Designing a minibinder against cystatin/monellin from Bacillariaceae

The target, cystatin/monellin from Bacillariaceae: MVIPGGHSESKKEISTHIRNIADQVRTELEGKVGVKFHDYEVLEYKQQVVAGMVYHLKIRIDDDLATYNCIHVRVFNPLPYTNQGPEVQKYEMQKSTEDPLETL

The starting minibinder: SEEELEKELLKNPNPFKVIIAAIYIMAKNVFGDEEEEESEEDKELLKQFKALLKRESKKLKLSKKQKKKVKAIMNAKTKKEFIKELYKALQ

Predicted starting complex, target first:
Amino acid sequence: MVIPGGHSESKKEISTHIRNIADQVRTELEGKVGVKFHDYEVLEYKQQVVAGMVYHLKIRIDDDLATYNCIHVRVFNPLPYTNQGPEVQKYEMQKSTEDPLETL
Amino acid sequence: SEEELEKELLKNPNPFKVIIAAIYIMAKNVFGDEEEEESEEDKELLKQFKALLKRESKKLKLSKKQKKKVKAIMNAKTKKEFIKELYKALQ
Repeated sequence: MVIPGGHSESKKEISTHIRNIADQVRTELEGKVGVKFHDYEVLEYKQQVVAGMVYHLKIRIDDDLATYNCIHVRVFNPLPYTNQGPEVQKYEMQKSTEDPLETL
Repeated sequence: SEEELEKELLKNPNPFKVIIAAIYIMAKNVFGDEEEEESEEDKELLKQFKALLKRESKKLKLSKKQKKKVKAIMNAKTKKEFIKELYKALQ
């Protein structure tokens, strides 16, 4: 069910801030997945304000011509004054570019 | 800059200003250019920021002056007004 009035469309315009978030979690994500990514480009994201920020990211991790070359990742970035960095909460592998970015 | 603001708050920790600065930084990152038209997503994110401010400010015993600043921020109707009121509260 779509959440009325609260659902945000994913965004494809990727700011330096979003790239920095993705970069900060790359090593953790590779560790959880168990592989080193050959590519690492954020294609879309969603964001939500909680006790910090929750980001949902669609990241291309393989050749752009490959079919299932994306990962969907839920990242939590705590409030700045906690001095804690962003963390990977959930992920789903083997996504295509066309698979819609949904909350995890 | 955000880094300079964060550093200054850590040197002279005012819990109220720390919360306001954190929300200001987050809002600047989320809304980017506040001169752009309000989208429906912007309106929803604004509600979420206000909820965050309310939750975090409840953890503090606010002075009358600080309560007035929070009220002004909560009354903002647009992302531009919200960022403006946050900045004013940091001064």

None of these binders was made or assayed; all structures and effects on binding are computed predictions.

1. The first round introduced E41Y/F49W, and computed binding went down sharply. In helix 3 of the starting binder, E41 had rested against target S8 and F49 against target V49, but the variant could not be placed reliably on the target. Either enlarged side chain may have crowded the interface. The starting design remained the baseline.

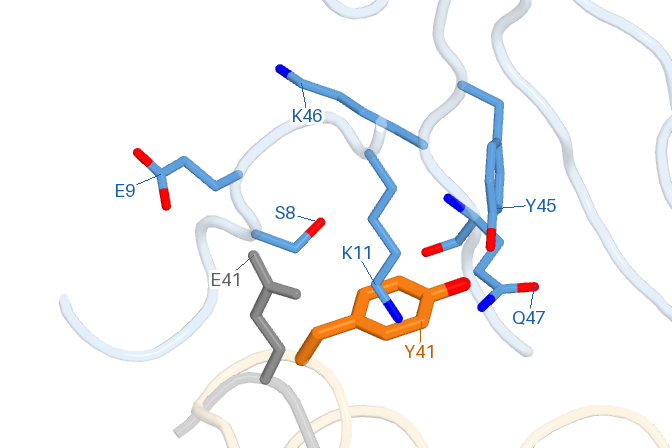
E41Y overlaid on the earlier design's pose, with the old side chain in gray, the new one in orange and target S8, E9, K11, Y45, K46 and Q47 in blue. Only one of the repeated predictions is pictured each time, with dashes for its possible hydrogen bonds; the text goes by what most predictions agree on, which may be fewer bonds.

2. N12T/T78N left predicted binding essentially unchanged. Both positions lay in binder loops and made no lasting contact with the target before or after, which probably explains why exchanging one small polar side chain for another mattered little. Neither substitution was kept.

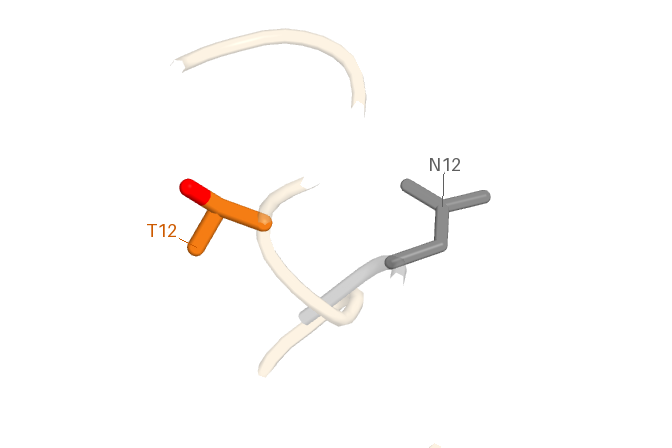
N12T, with no target residue near enough to draw.

3. F49Y was predicted to weaken binding greatly and was discarded. The binder's phenylalanine had packed against V49 on a target strand, and with tyrosine no dependable complex emerged. Tyrosine differs only by a hydroxyl at the tip of the ring, so the site presumably lacked either room for that group or a hydrogen-bond partner to offset its burial.

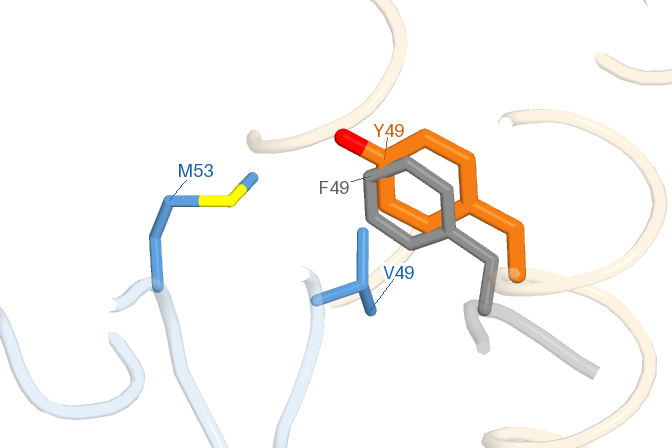
F49Y beside target V49 and M53.

4. With A22K/E56R, the design was far less likely to bind, by the model. Binder A22 in helix 2 had sat against target P80 and Y81, while binder E56 in helix 3 had hydrogen-bonded to the same tyrosine. The variant had no well-defined binding mode and was dropped. Lysine may have been too long for the alanine's space, or arginine unable to replace glutamate as a hydrogen-bond acceptor.

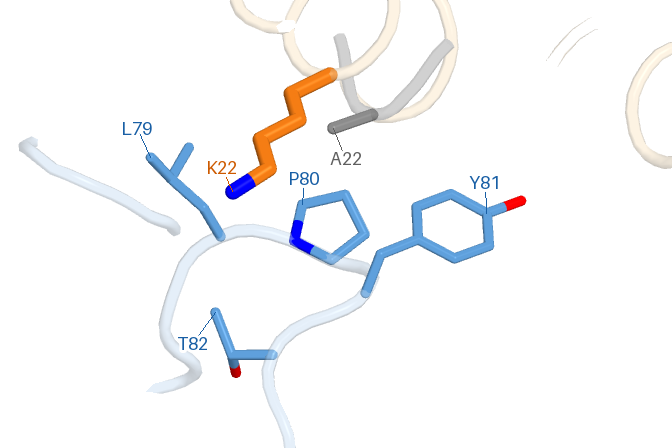
A22K with target L79, P80, Y81 and T82.

5. I19Y/A22G was markedly inferior by the score, and the baseline stood. In binder helix 2, both original residues had touched target Y81, and A22 had also met target P80; afterward the binder's placement was uncertain. Glycine removes a packing methyl group and tends to destabilize helices, while tyrosine demands more room than isoleucine. Either effect could have been responsible.

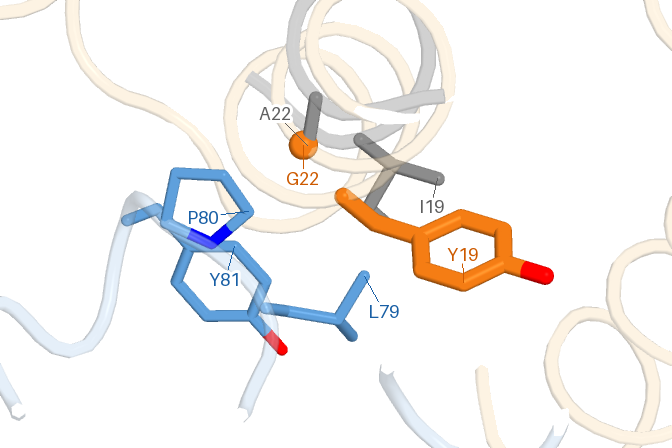
I19Y/A22G near target L79, P80 and Y81.

6. Computed binding fell steeply with M26V/V30N, which was not retained. From helix 2, binder M26 had spanned target G52, M53, L79 and P80, and binder V30 had met target Q47 and M53. No trustworthy arrangement replaced these contacts. Short, branched valine probably could not cover the patch reached by flexible methionine, although the polar asparagine may also have contributed.

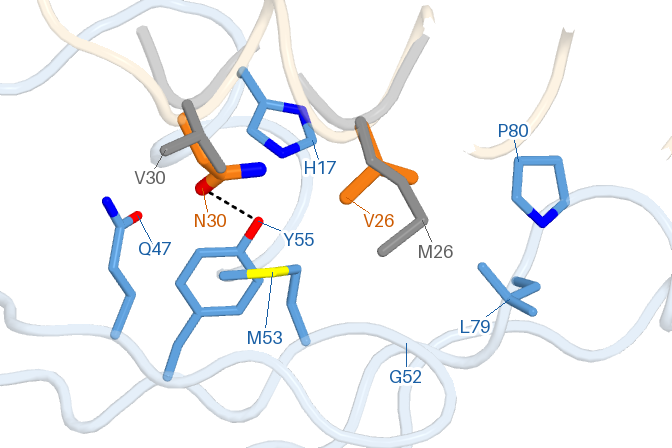
M26V/V30N among target H17, Q47, G52, M53, Y55, L79 and P80.

7. The next round combined A22L/L60F, and predicted binding was severely reduced. Binder L60 had occupied a loop without persistent target contact, whereas A22 had lain directly against target P80 and Y81. Crowding by leucine at position 22 was therefore the likelier cause, but the modelled complex was too uncertain to show it. Both substitutions were set aside.

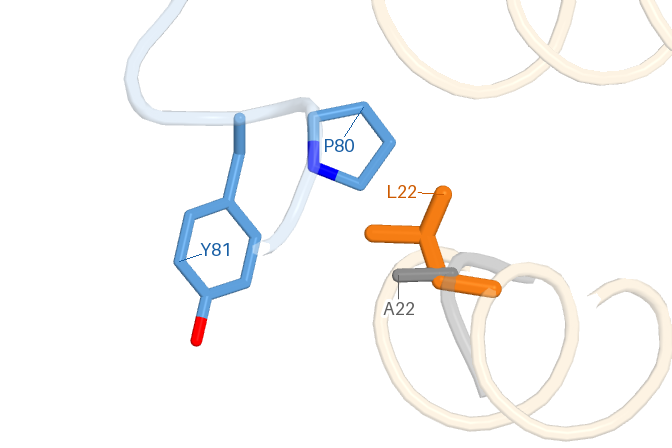
A22L next to target P80 and Y81.

8. L45I/F49Y made the design much less likely to bind, by the model, and was rejected. In helix 3, binder L45 had only grazed target Q47 and V49, with binder F49 packed against the latter. The variant found no convincing position on the target. Because F49Y alone had done the same, this round revealed little about isoleucine at position 45.

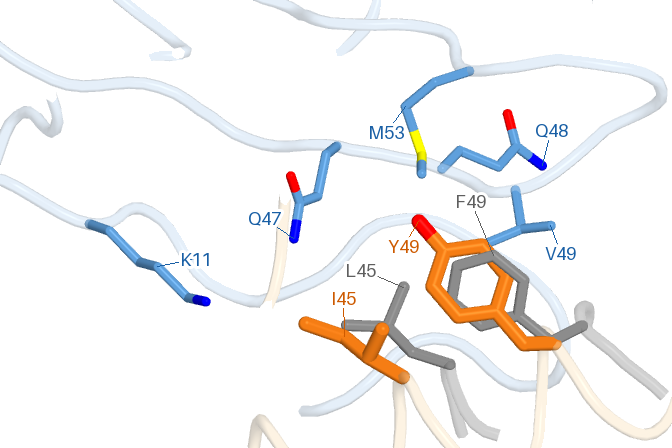
L45I/F49Y with target K11, Q47, Q48, V49 and M53.

9. V30T was predicted to strengthen binding, and it became the new baseline. The binder's valine in helix 2 had packed against target Q47 and M53, whereas threonine only brushed them, so closer packing did not explain the gain. Threonine keeps valine's branched shape but replaces a methyl with a hydroxyl, which may have better suited a partly polar site beside a glutamine.

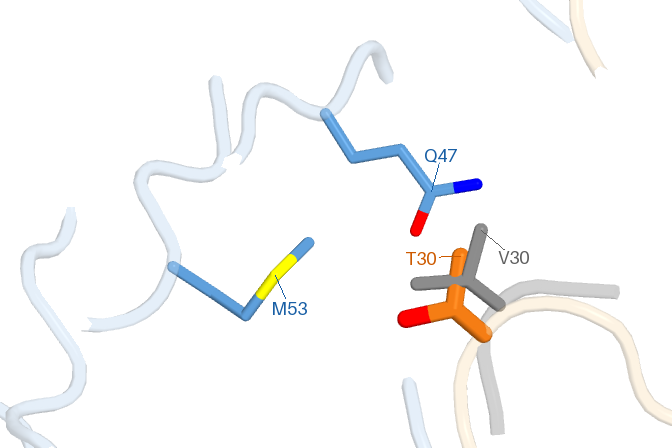
V30T beside target Q47 and M53.

10. With A22S/E41D, computed binding went up, and both substitutions were carried forward. Binder S22 preserved the packing on target P80 and added a hydrogen bond to the backbone of target Y81. Binder E41 had by now been lying against target K11 in a salt bridge; the shorter D41 kept the bridge without the packing. Binder E56 also gained contact with target L79. A hydrogen bond obtained with little added bulk was a plausible source of the gain, though neither substitution was tried alone.

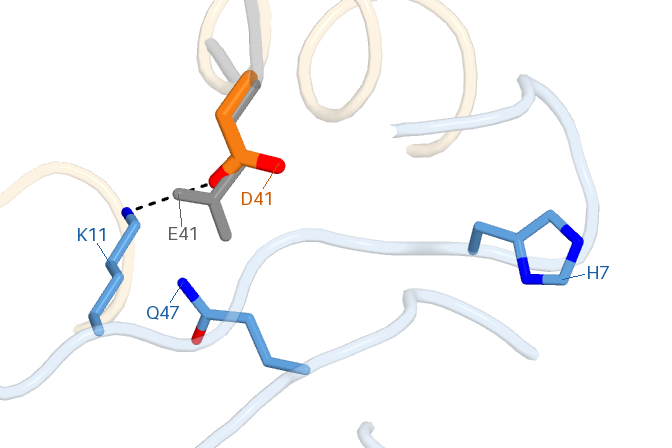
E41D with target H7, K11 and Q47.

11. L10Y/T30L proved far inferior to the baseline by the score and was not adopted. Binder L10 in helix 1 had made only glancing contact with target N83, as had binder T30 with target Q47 and M53. With both enlarged, the model gave no reliable complex. One or both sites may have had less spare room than such light contacts suggested.

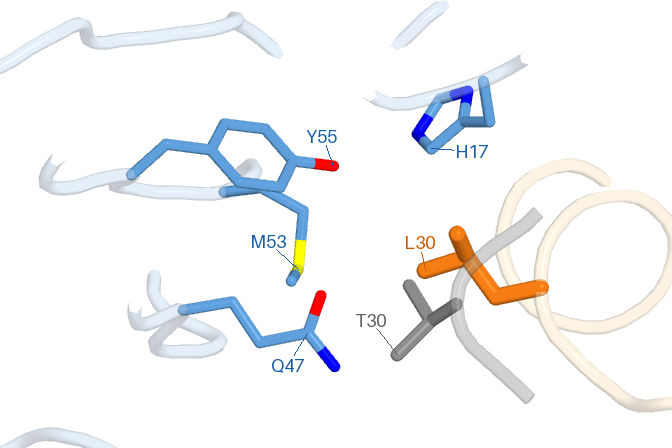
T30L near target H17, Q47, M53 and Y55.

12. Predicted binding stayed about level with L9I/D41R. In helix 1, binder I9 lost leucine's contact with target Y81. Binder R41 replaced the salt bridge to target K11 with an approach between like charges, yet it packed against target S8 and K11 and hydrogen-bonded to target Y45 and Q47. Elsewhere, binder L10 picked up target P80 and Y81, and binder I19 met that tyrosine too, while binder M26 lost target M53 and binder E56 lost target L79 and Y81. The gains and losses apparently cancelled, and the baseline was kept.

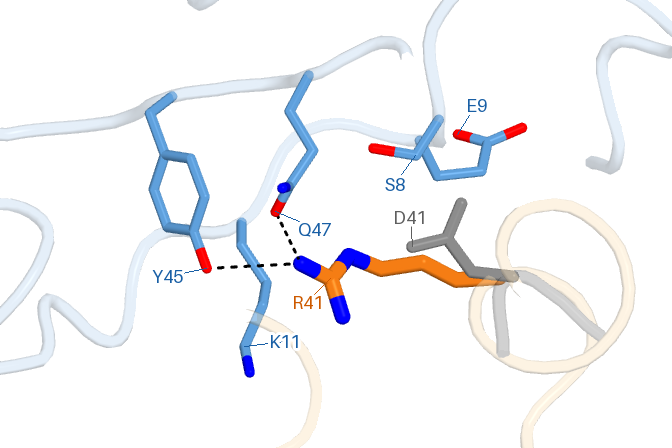
D41R among target S8, E9, K11, Y45 and Q47.

13. L45H/F49L sent computed binding far down, and the pair was dropped. In the baseline, binder L45 had packed against target Q47 and binder F49 against target V49; the variant's position could not be resolved. Leucine may have underfilled the space of the phenyl ring, or the more polar histidine may have fitted poorly against the target strand.

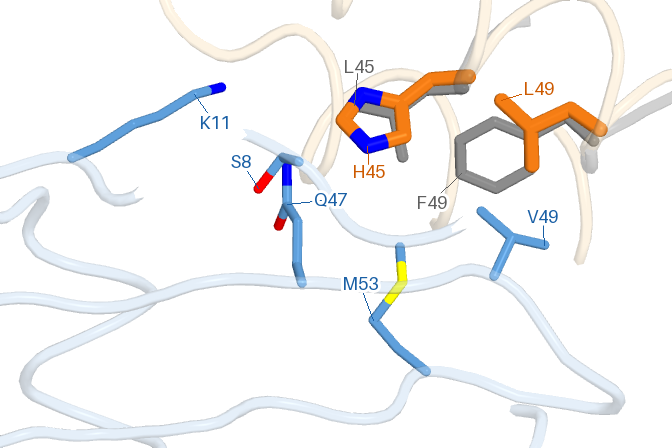
L45H/F49L with target S8, K11, Q47, V49 and M53.

14. Y87K was about equal to the baseline by the score and was not kept. Neither tyrosine nor lysine at this position in binder helix 5 held a contact with the target, which was consistent with its tolerance of a large change in chemistry.

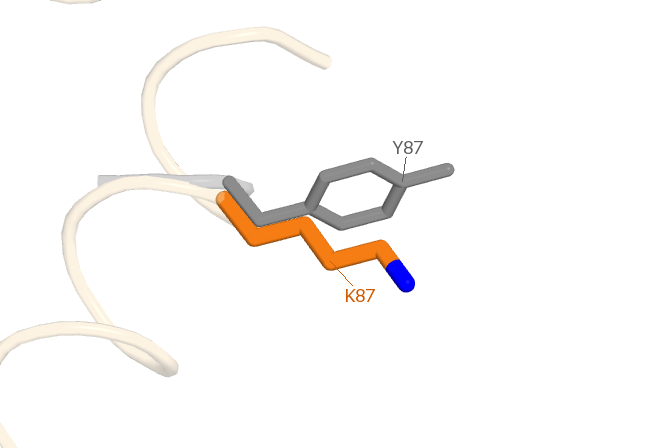
Y87K, with no target residue within drawing range.

15. L45A/R55S was predicted to weaken binding, so the baseline stayed in place. Binder A45 gave up leucine's packing on target Q47 and only skimmed target V49. Farther along helix 3, binder S55 lost the hydrogen bond that arginine had made to the backbone of target V50, and the salt bridge from binder D41 to target K11 also disappeared. Both new side chains seemed too short to reach the former partners, but their separate costs were unknown.

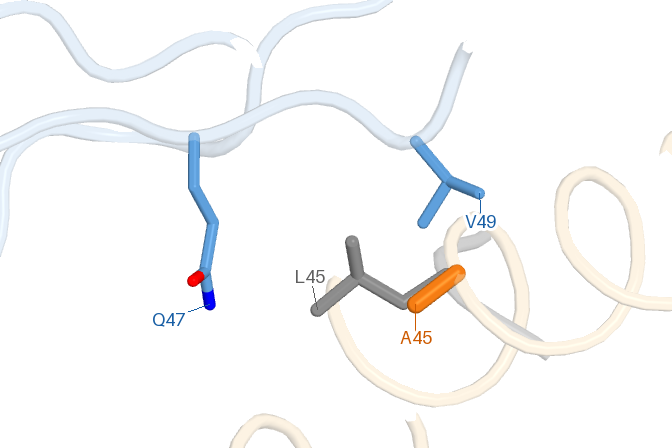
L45A beside target Q47 and V49.

16. After L45Y, predicted binding was greatly reduced, and the substitution was discarded. The binder's leucine had fitted against target Q47, whereas tyrosine left no credible bound arrangement. A large, rigid ring probably could not be accommodated there. This raised the possibility that histidine at the same position had contributed to the loss in round 13.

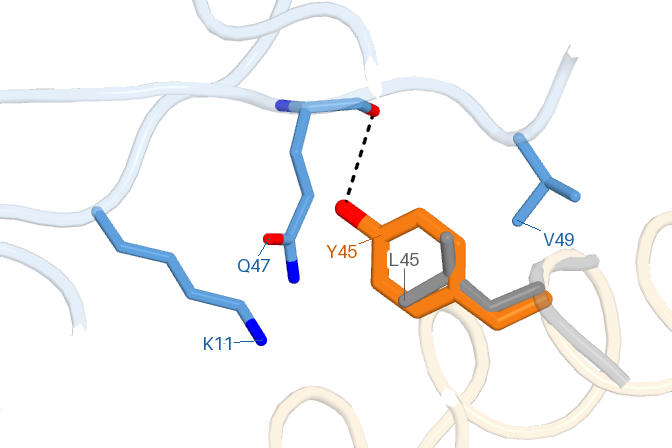
L45Y near target K11, Q47 and V49.

17. E56D left the design less likely to bind, by the model, and was not taken forward. The binder's glutamate had packed against target L79 and hydrogen-bonded to target Y81, but aspartate scarcely reached either. Binder M26 also lost its packing on target M53, binder D41 its salt bridge to target K11, and binder R55 its hydrogen bond to target V50. Since the charge was conserved, side-chain length appeared to matter, perhaps by helping to seat the whole interface.

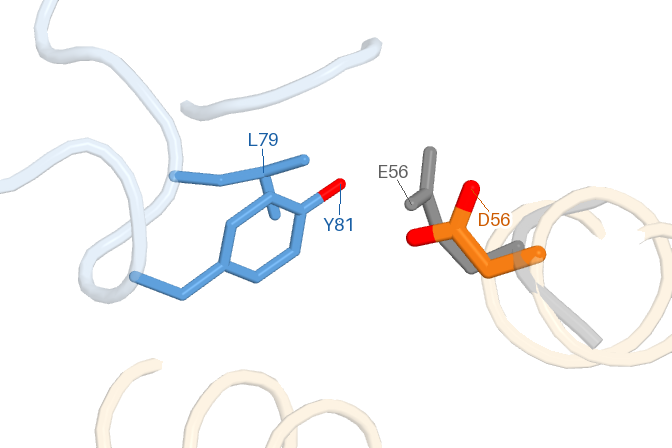
E56D with target L79 and Y81.

18. With N12S/K79S, predicted binding improved, and the pair joined the baseline. Neither binder position, 12 in a loop or 79 in helix 5, contacted the target steadily before or after. Binder L10, however, came to pack against target P80 and Y81. A small repositioning of helix 1 was one possible explanation, but the contacts did not show how it arose or which substitution was responsible.

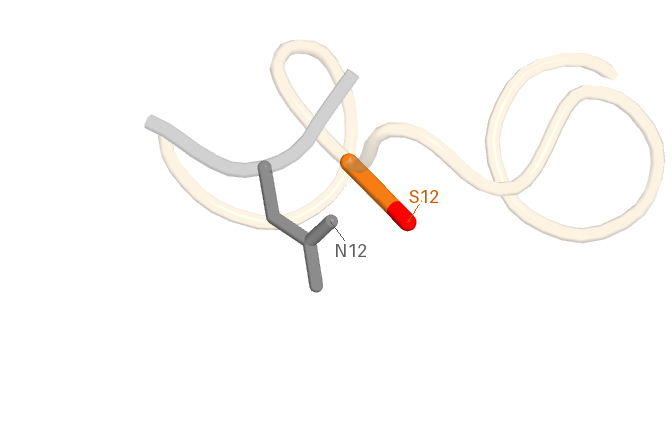
N12S, with no target residue close enough to appear.

19. K67M/Y87K had no appreciable effect on computed binding and was not retained. These positions, in binder helices 4 and 5, formed no stable target contact in either design. Removing a positive charge at one and adding it at the other presumably left the binding surface undisturbed.

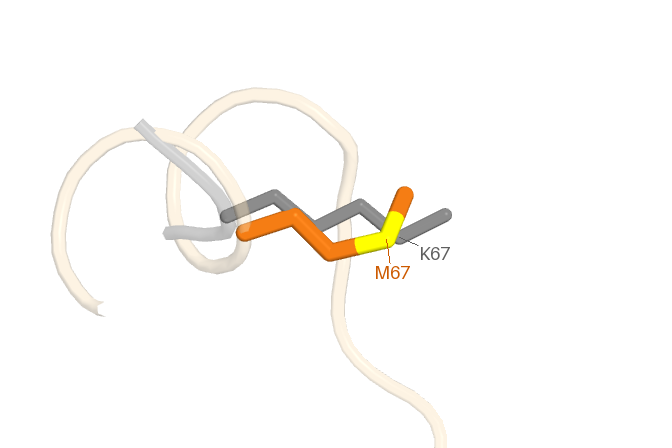
K67M, with no target residue near enough to show.

The best design came from round 18. It carried N12S/A22S/V30T/E41D/K79S, was far superior to the starting design by the score, and had a confidently predicted interface.

Its sequence: SEEELEKELLKSPNPFKVIIASIYIMAKNTFGDEEEEESEDDKELLKQFKALLKRESKKLKLSKKQKKKVKAIMNAKTSKEFIKELYKALQ

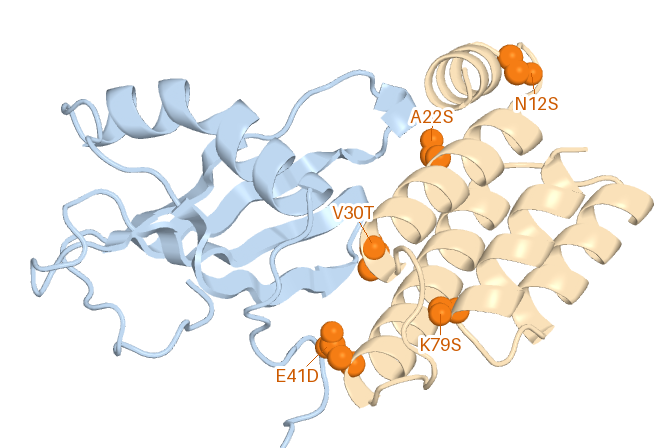
The whole final complex, with the target in pale blue, the binder in pale orange and the side chains that differ from the start as orange spheres.

The predictions favored a binder that laid helix 3 along the target's Q47 to V50 segment. Binder L45 packed against target Q47, binder F49 against target V49, and binder L52 against target V49 and L79. Binder Q48 and R55 hydrogen-bonded to the backbone of target V49 and V50, respectively. This surface appeared to call for closely fitted nonpolar side chains, particularly leucine at 45 and phenylalanine at 49, flanked by long polar ones.

Around target P80 and Y81, the favored design combined nonpolar packing from binder L10, V18 and I25 with hydrogen bonds from a small serine at 22 and a full-length glutamate at 56. Binder M26 linked this patch to target G52 and M53, and binder N29 met target H17. Threonine was preferred to valine at binder position 30. Position 41, beside target K11, seemed more permissive, holding aspartate in the best design but accepting arginine alongside L9I.

The clearest things to avoid in the binder were tyrosine at 45 or 49 and aspartate at 56, each of which reduced predicted binding on its own. The predictions also disfavored glycine or bulky residues at 22, shorter side chains at 26 and 55, and asparagine or leucine at 30, although that evidence came only from paired substitutions.